# A nanobody against a MarR family regulator

A loop proline, cradled by a histidine and a tryptophan of the starting nanobody, was the landmark of this site. It belonged to the target, a MarR family DNA-binding transcriptional regulator from Actinomycetes. All structures and outcomes here were computed, and none was measured in an assay.

Target: MVDVDPLTSEEQAVWRPLTRIITVLPRALDDQFVNDTGVSMTDYTVLVSLSEAPGGWLRLTDLAKVTALSLSRISRVVDGLVKRGLVGKSRCPSDRRAANATLTELGHRKLVAAYPGHLARVRAYLFDHLTPGEVAAAGPILARLAAALEPPEPNGAERMAPVPPEPTEESTKASTKAES

Starting binder: EVQLVESGGGVVQPGRSLRLSCAASGFTLRLYNMHWVRQAPGKGLEWIGNISFIGKTNYNPSLKSLVTISRDDSTNTLYLQMNSLRAEDTAIYYCARRKYGYPDEDDYDGYDDYWGKGTLVTVSS

Structure prediction before any mutation:
Amino acid sequence: MVDVDPLTSEEQAVWRPLTRIITVLPRALDDQFVNDTGVSMTDYTVLVSLSEAPGGWLRLTDLAKVTALSLSRISRVVDGLVKRGLVGKSRCPSDRRAANATLTELGHRKLVAAYPGHLARVRAYLFDHLTPGEVAAAGPILARLAAALEPPEPNGAERMAPVPPEPTEESTKASTKAES
Amino acid sequence: EVQLVESGGGVVQPGRSLRLSCAASGFTLRLYNMHWVRQAPGKGLEWIGNISFIGKTNYNPSLKSLVTISRDDSTNTLYLQMNSLRAEDTAIYYCARRKYGYPDEDDYDGYDDYWGKGTLVTVSS
């Protein structure tokens, strides 16, 4: 601590607005979002993460990792979403001791309905205030900083998305004769 | 009814490129997470990648540099662009859409999908 240099004026000019953004932006995004959609930003983040998972499911431990939330908090969030019918919870096919979260049709529809408003807020709070040149410059800088905050990947195994379930003969025939 | 029809397969030489199409009907393709999967002769299914409704793509790491998934909302069509084709890319290629469960019933498992019949790609000299 005694051997740590103070931030320069230029570094302070970055750090202080950054800490303000970190403090204010999550609440700003959430306040209107709950009123418009009926789900919190935390709920929305879980739904997005499940939607972007290749199989449409994630282990609760993996979901905690990708959302940067504790396992106990993710468990409570998922349980609430299950009660609302937006998420399903099941045992992992490859590891029966692990719990999986999946996206339901209602959860998918909620996510799709909420997205345009979320996008509009992201534009209003961030990108409407930046030129295209500023966006292009900021991307690589923020990517480098974000990468430095992530723990080292153990061997790349956690980067591989789960493979979707194999289609059954019934599923294949159902998709040719399916009723909506 | 939900239908997925793949096309564009055929015989191609190694090193060439091929674009597969998946025509969707009975739903708005852009609103769903769409997948490409393949099955080589005598092998199990191999996931290629997906595109989410917001346009984010994810790929099987072993194929990431060789494939691109895109869609055309005006024609309700999903695409798979494959480059630098190799003999091991010979397979039947399928597109798939998640069949989500409903909260009050029997289809709640979240793993059932709609699949097309597939299109055969043969990479041969």

That proline, target Pro54, lay near a helix bearing target His108, Leu111, Val112 and Tyr115, while the target's tail ran along the nanobody framework. Numbering is sequential along each chain and follows no antibody scheme.

## 1. Y111L

Binder Tyr111, in CDR3, rested on target Pro165. Leucine was expected to make little difference, so the starting design stood. In a shifted pose, it only grazed target Trp57 and Pro165, but a new hydrogen bond from binder Arg98 to the target's Pro54 backbone may have compensated.

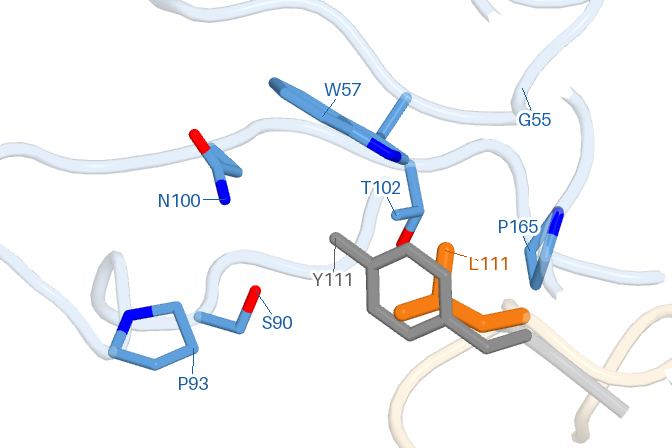
Y111L, with the old side chain gray, the new one orange, and target residues including Trp57 and Pro165 blue. Dashes in these pictures mark polar contacts in a single prediction; a bond that most other predictions lack is treated as absent in the text.

## 2. S52A/Y102D

Binder Ser52 (CDR2) brushed target Glu52, and binder Tyr102 (CDR3) lay against target Glu105. The pair was expected to help and became the best design so far.

Alanine settled against target Glu52, while aspartate had no stable partner. As the pose moved, binder Asn50 met target Pro54 and binder Trp47 met target Met160, although binder Lys56 lost its salt bridge to target Glu52. Closer packing may have outweighed that loss, but neither substitution was tested alone.

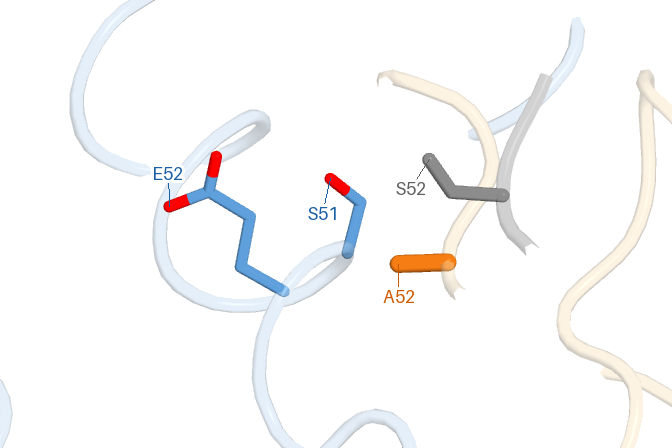
S52A beside target Ser51 and Glu52.

## 3. Y100T/P103Y

In CDR3, binder Tyr100 covered target Leu103, Thr104, Glu105 and His108, and binder Pro103 touched target Gly88 and Thr104. This mutant was expected to hurt badly and was dropped. No reliable pose emerged, so contacts could not explain the result.

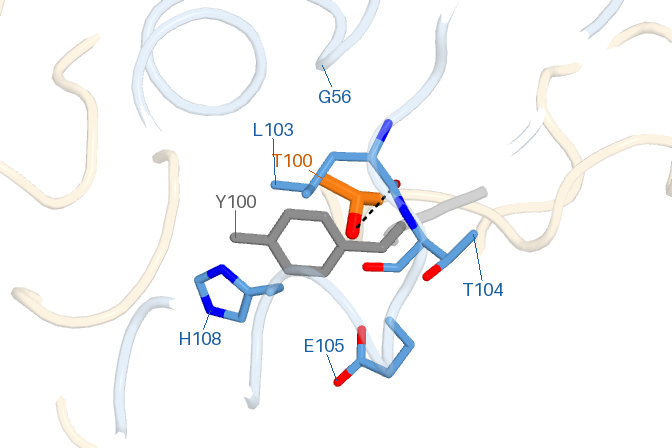
Y100T with target Leu103, Thr104, Glu105 and His108.

## 4. H35Y/P103T

Binder His35 (CDR1) lay on target Pro54 and hydrogen-bonded to its backbone, while binder Pro103 met target Gly88 and Thr104. Little change was expected, and neither substitution was kept. Tyrosine reached target Pro164, and threonine skimmed target Thr104. Binder Arg98 replaced binder Asn33 in bonding to the Pro54 backbone, perhaps an even trade.

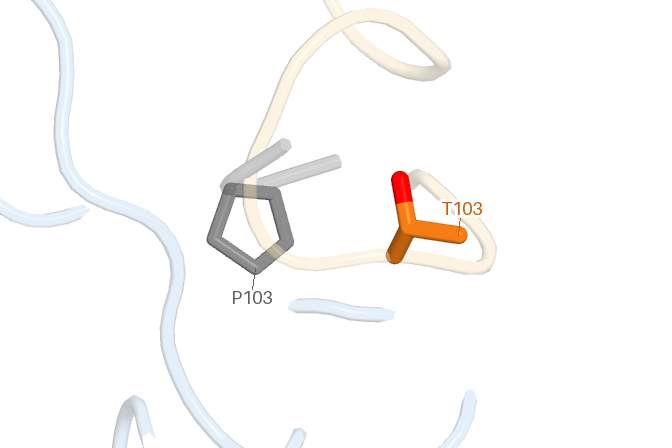
P103T, with the old binder laid onto the new pose and no target residue close enough to draw.

## 5. Y108W/Y114Q

Binder Tyr108 and Tyr114, both in CDR3, touched target Thr102 and Ser175 respectively. Replacing them was expected neither to help nor to hurt, and both stayed. Tryptophan found target Gly88 and Thr104 in a shifted pose, possibly balancing glutamine's lack of a lasting contact.

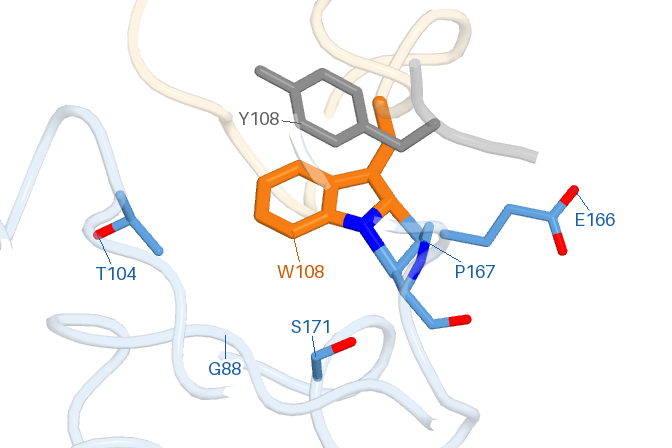
Y108W near target Gly88 and Thr104, with the old binder laid onto the new pose.

## 6. R98S

Binder Arg98 (CDR3) made only glancing contact with target Pro54, Gly55 and Pro162. Serine was expected to be neutral and was not adopted. The pose moved and serine just reached target Pro54, suggesting that the long, charged side chain had added little overall.

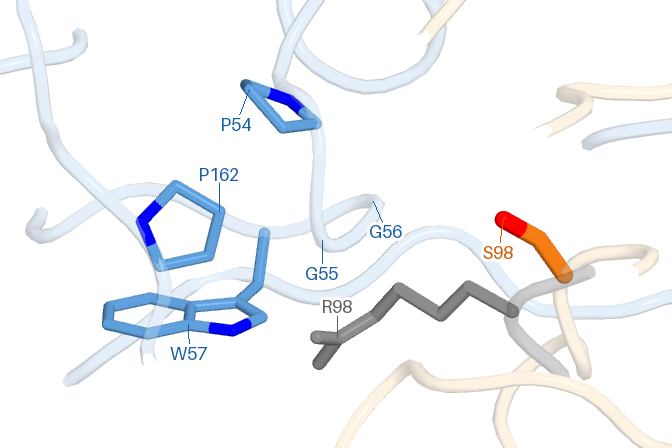
R98S with target Pro54, Gly55 and Pro162.

## 7. F53H/Y111L

Binder Phe53 (CDR2) sat against target Leu111, Val112 and Tyr115, and binder Tyr111 against target Pro165. The substitutions were expected to hurt and were discarded. Histidine held only target Tyr115, and leucine hardly reached target Pro165. Since Y111L had been neutral in the starting design, the likelier cause was a polar ring on a hydrophobic patch.

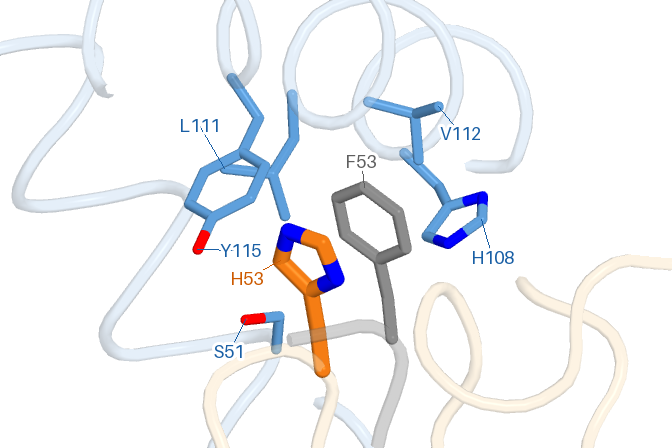
F53H facing target Leu111, Val112 and Tyr115.

## 8. F53K/Y111W

The same binder residues, Phe53 on the target helix and Tyr111 on target Pro165, became lysine and tryptophan. Expected to hurt severely, the mutant was set aside. It could not be placed with confidence. Burying a charge among hydrophobic side chains is costly, a plausible cause, though tryptophan may have contributed.

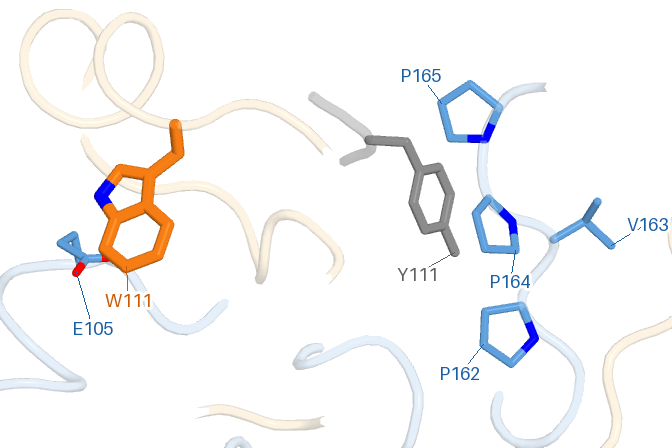
Y111W laid onto the earlier design's pose, near target Pro164 and Pro165.

## 9. K56Y/Y100S

Binder Lys56 (CDR2) leaned on target Glu52, and binder Tyr100 spanned target Leu103 to Glu105 and His108. This pair was expected to hurt greatly and went no further. The pose was too uncertain to read, so any blame on the missing Tyr100 ring remained a guess.

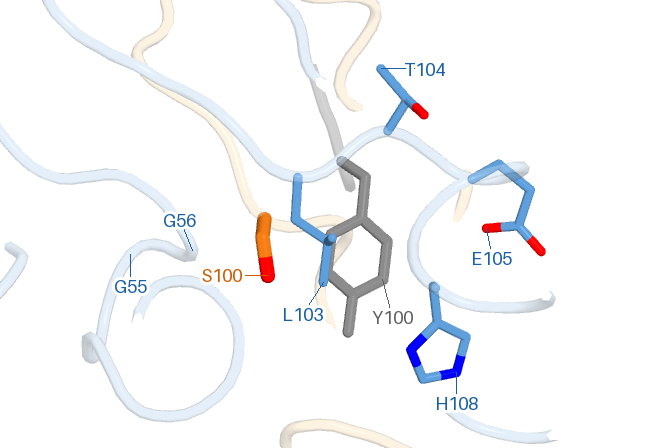
Y100S with target Leu103, Thr104, Glu105 and His108.

## 10. N33E/Y100A

Binder Asn33 (CDR1) hydrogen-bonded to the backbone of target Ala53 and Pro54, and binder Tyr100 filled the patch around target Thr104. No appreciable change was expected, leaving the best design so far in place.

The pose shifted, and alanine retained only target Thr104. Glutamate lay against target Gly55 and bonded to its backbone, while binder Phe53 gained target His108. These gains may have offset the lost ring, which was evidently not indispensable.

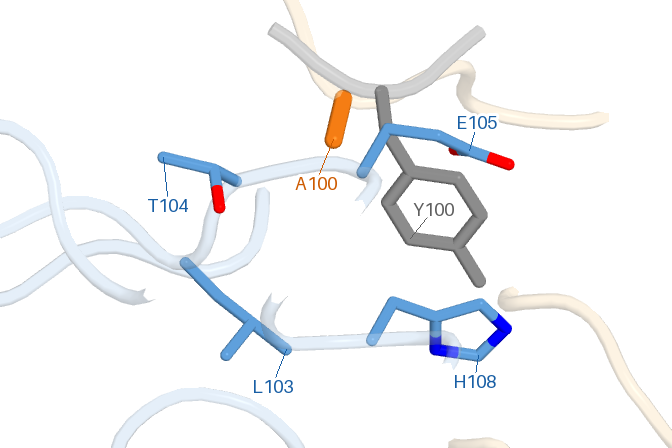
Y100A beside target Thr104 and His108.

## 11. G101L

Binder Gly101 (CDR3) shared a backbone hydrogen bond with target Leu103. Leucine was expected to leave binding much the same and was not retained. In the altered pose, packing against target Thr102 replaced the bond, apparently at similar value.

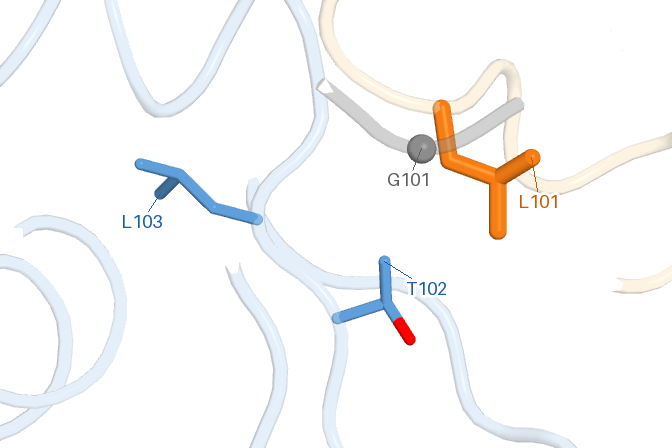
G101L with target Thr102 and Leu103.

## 12. F53L/G101N

Binder Phe53 covered the target's helical patch, and binder Gly101 bonded to target Leu103. Together the substitutions were expected to hurt, and they were rejected. With the pose shifted, leucine reached only target Leu111, and asparagine grazed target Thr104 and Glu105. Reduced helix coverage or the lost backbone bond could have been responsible.

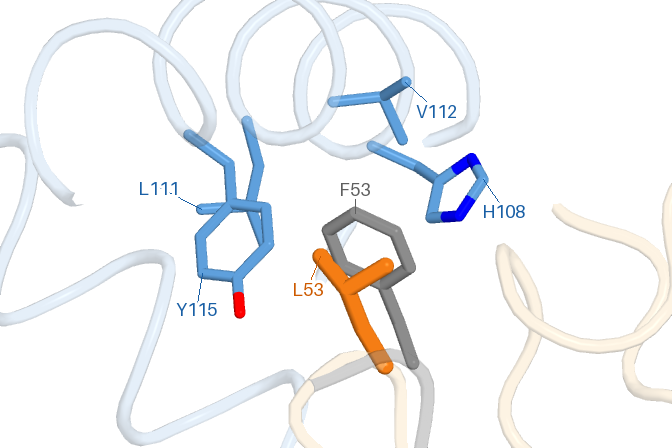
F53L facing target His108, Leu111, Val112 and Tyr115.

## 13. I54A/Y100I

Binder Ile54 (CDR2) touched target Val48 and Tyr115, while binder Tyr100 lay across target Leu103 to Glu105 and His108. Shrinking both was expected to hurt, so neither change was kept. Alanine lost target Val48, and the new isoleucine missed target Leu103 and His108. Thinner packing probably mattered, and the shifted pose also parted binder Trp115 from target Pro167.

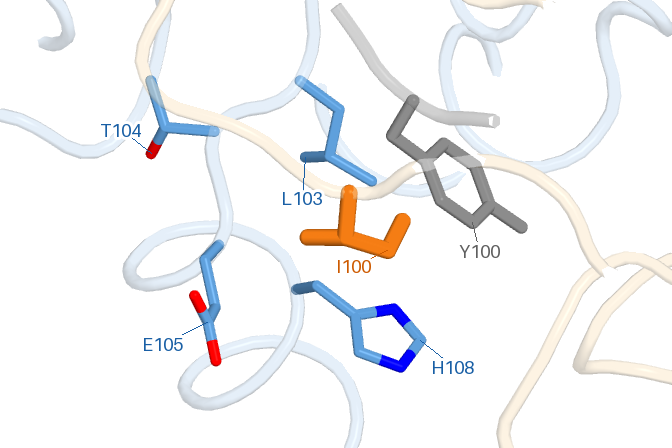
Y100I with target Leu103, Thr104, Glu105 and His108.

## 14. Y100G/Y111F

Binder Tyr100 occupied the patch around target Thr104, and binder Tyr111 met target Pro165. The mutant was expected to hurt and was abandoned. Glycine scarcely touched target Gly55, and phenylalanine moved to target Glu105. New hydrogen bonds, including those from binder Asp102 to target Ser90 and Asn100, apparently could not repay the lost packing.

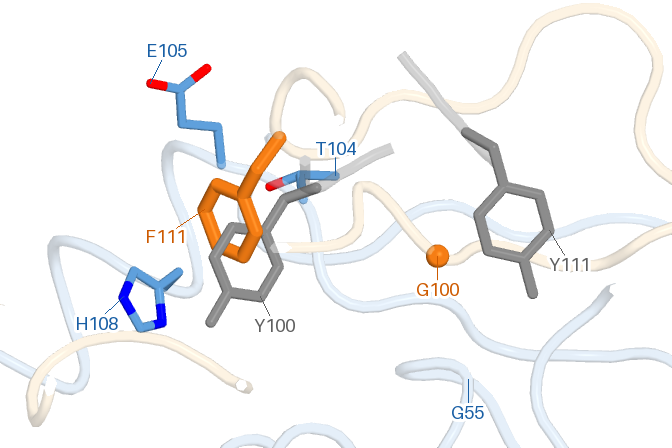
Y100G/Y111F near target Gly55, Thr104, Glu105 and His108, with the old binder laid onto the new pose.

## 15. N33E/G101P

Binder Asn33 bonded to the target backbone at Ala53 and Pro54, as binder Gly101 did at target Leu103. This combination was expected to help, making it the best design so far.

In a shifted pose, glutamate again bonded to the target's Gly55 backbone. Proline pressed against target Thr102 and Thr104 and shared a backbone hydrogen bond with target Glu105. Its ring may have stiffened CDR3 in a useful shape, though the credit could not be divided.

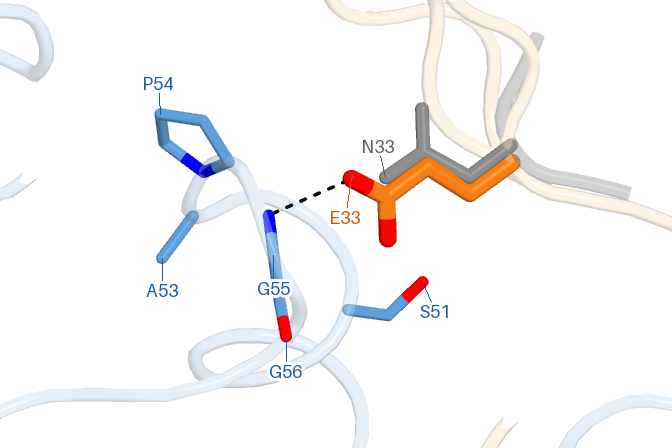
N33E beside target Ala53, Pro54 and Gly55.

## 16. R98F

Binder Arg98 now only brushed target Gly55. Phenylalanine was expected to help and was carried forward. Its ring took over from binder Glu33 in packing against Gly55, whose exposed backbone plausibly suited a flat aromatic face. The pose adjusted, bringing binder Tyr100 onto target Gly56 and binder Trp115 back onto target Pro167.

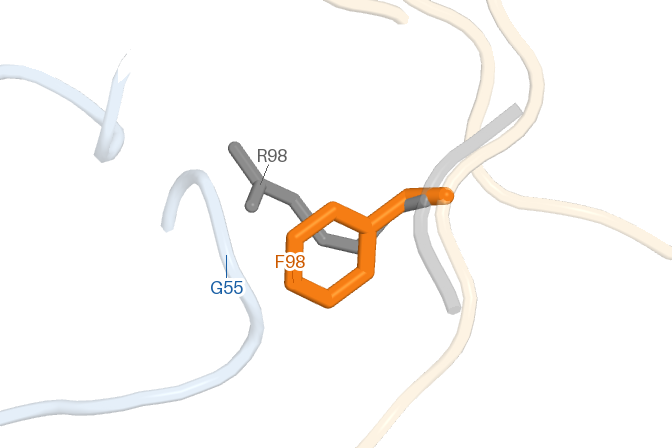
R98F with target Gly55.

## 17. F53M/K56Y

Binder Phe53 touched target His108, Leu111, Val112 and Tyr115, and binder Lys56 touched target Glu52. The pair was expected to hurt and was left out. Tyrosine preserved the Glu52 contact, but methionine missed target His108, suggesting that a flexible chain covered the helix less well than a ring. A cost from tyrosine could not be excluded.

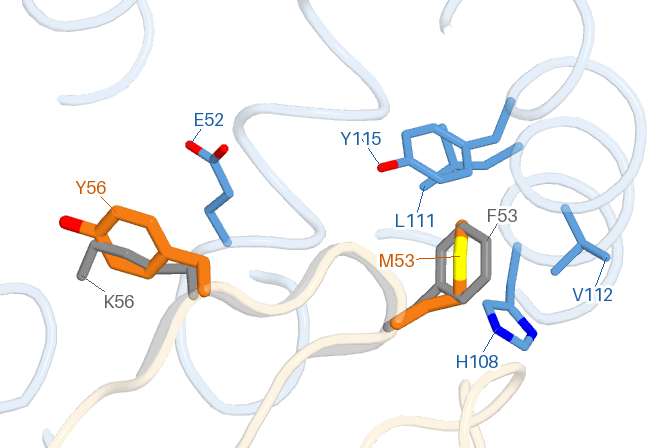
F53M/K56Y with target Glu52, His108, Leu111, Val112 and Tyr115.

## 18. F53M/N58W

Binder Phe53 spanned the same helix, while binder Asn58 (CDR2) bonded to the target's Glu52 backbone and rested on Pro54. These changes were expected to hurt substantially and were discarded. Methionine held only target Leu111 and Tyr115. Tryptophan kept asparagine's contacts and added target Met160, so the contacts did not fully explain so large a loss.

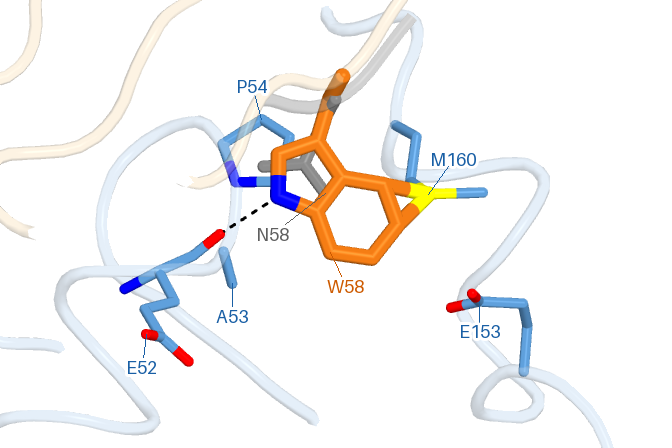
N58W near target Glu52, Pro54 and Met160.

## What the predictions favored

Mutant 16 was the best overall. Its accumulated substitutions, N33E/S52A/R98F/G101P/Y102D, were expected to help greatly relative to the start, and its interface was predicted with confidence.

Final binder: EVQLVESGGGVVQPGRSLRLSCAASGFTLRLYEMHWVRQAPGKGLEWIGNIAFIGKTNYNPSLKSLVTISRDDSTNTLYLQMNSLRAEDTAIYYCARFKYPDPDEDDYDGYDDYWGKGTLVTVSS

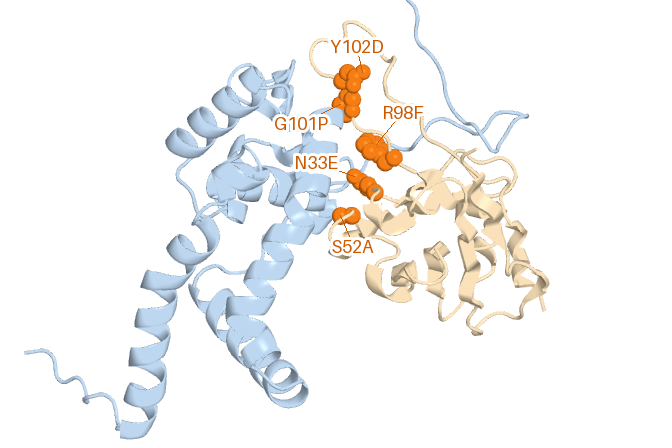
The final complex, with the target pale blue, the binder pale orange, and side chains that differ from the start as orange spheres.

The predictions favored binder Phe53 across the target's hydrophobic helix, with binder Ile54 beside it, and binder Tyr100 around target Thr104. At the target's Glu52 to Gly55 loop, they favored backbone hydrogen bonds from binder Glu33 and Asn58, a flat ring at binder position 98 and a small alanine at 52. Binder Pro101 added packing and a backbone bond, although it, Glu33, Ala52 and Asp102 all entered in pairs. The binder's hydrophobic framework residues Leu45, Trp47 and Trp115 held the target's proline-rich tail.

The predictions disfavored every mutant that replaced binder Phe53, whether with a polar, charged or nonaromatic side chain, and most that shrank binder Tyr100. Bulk at binder position 58 was also suspect. All of these came with a second substitution, so the firmest lesson was the recurring one: avoid giving up aromatic coverage at binder positions 53 and 100.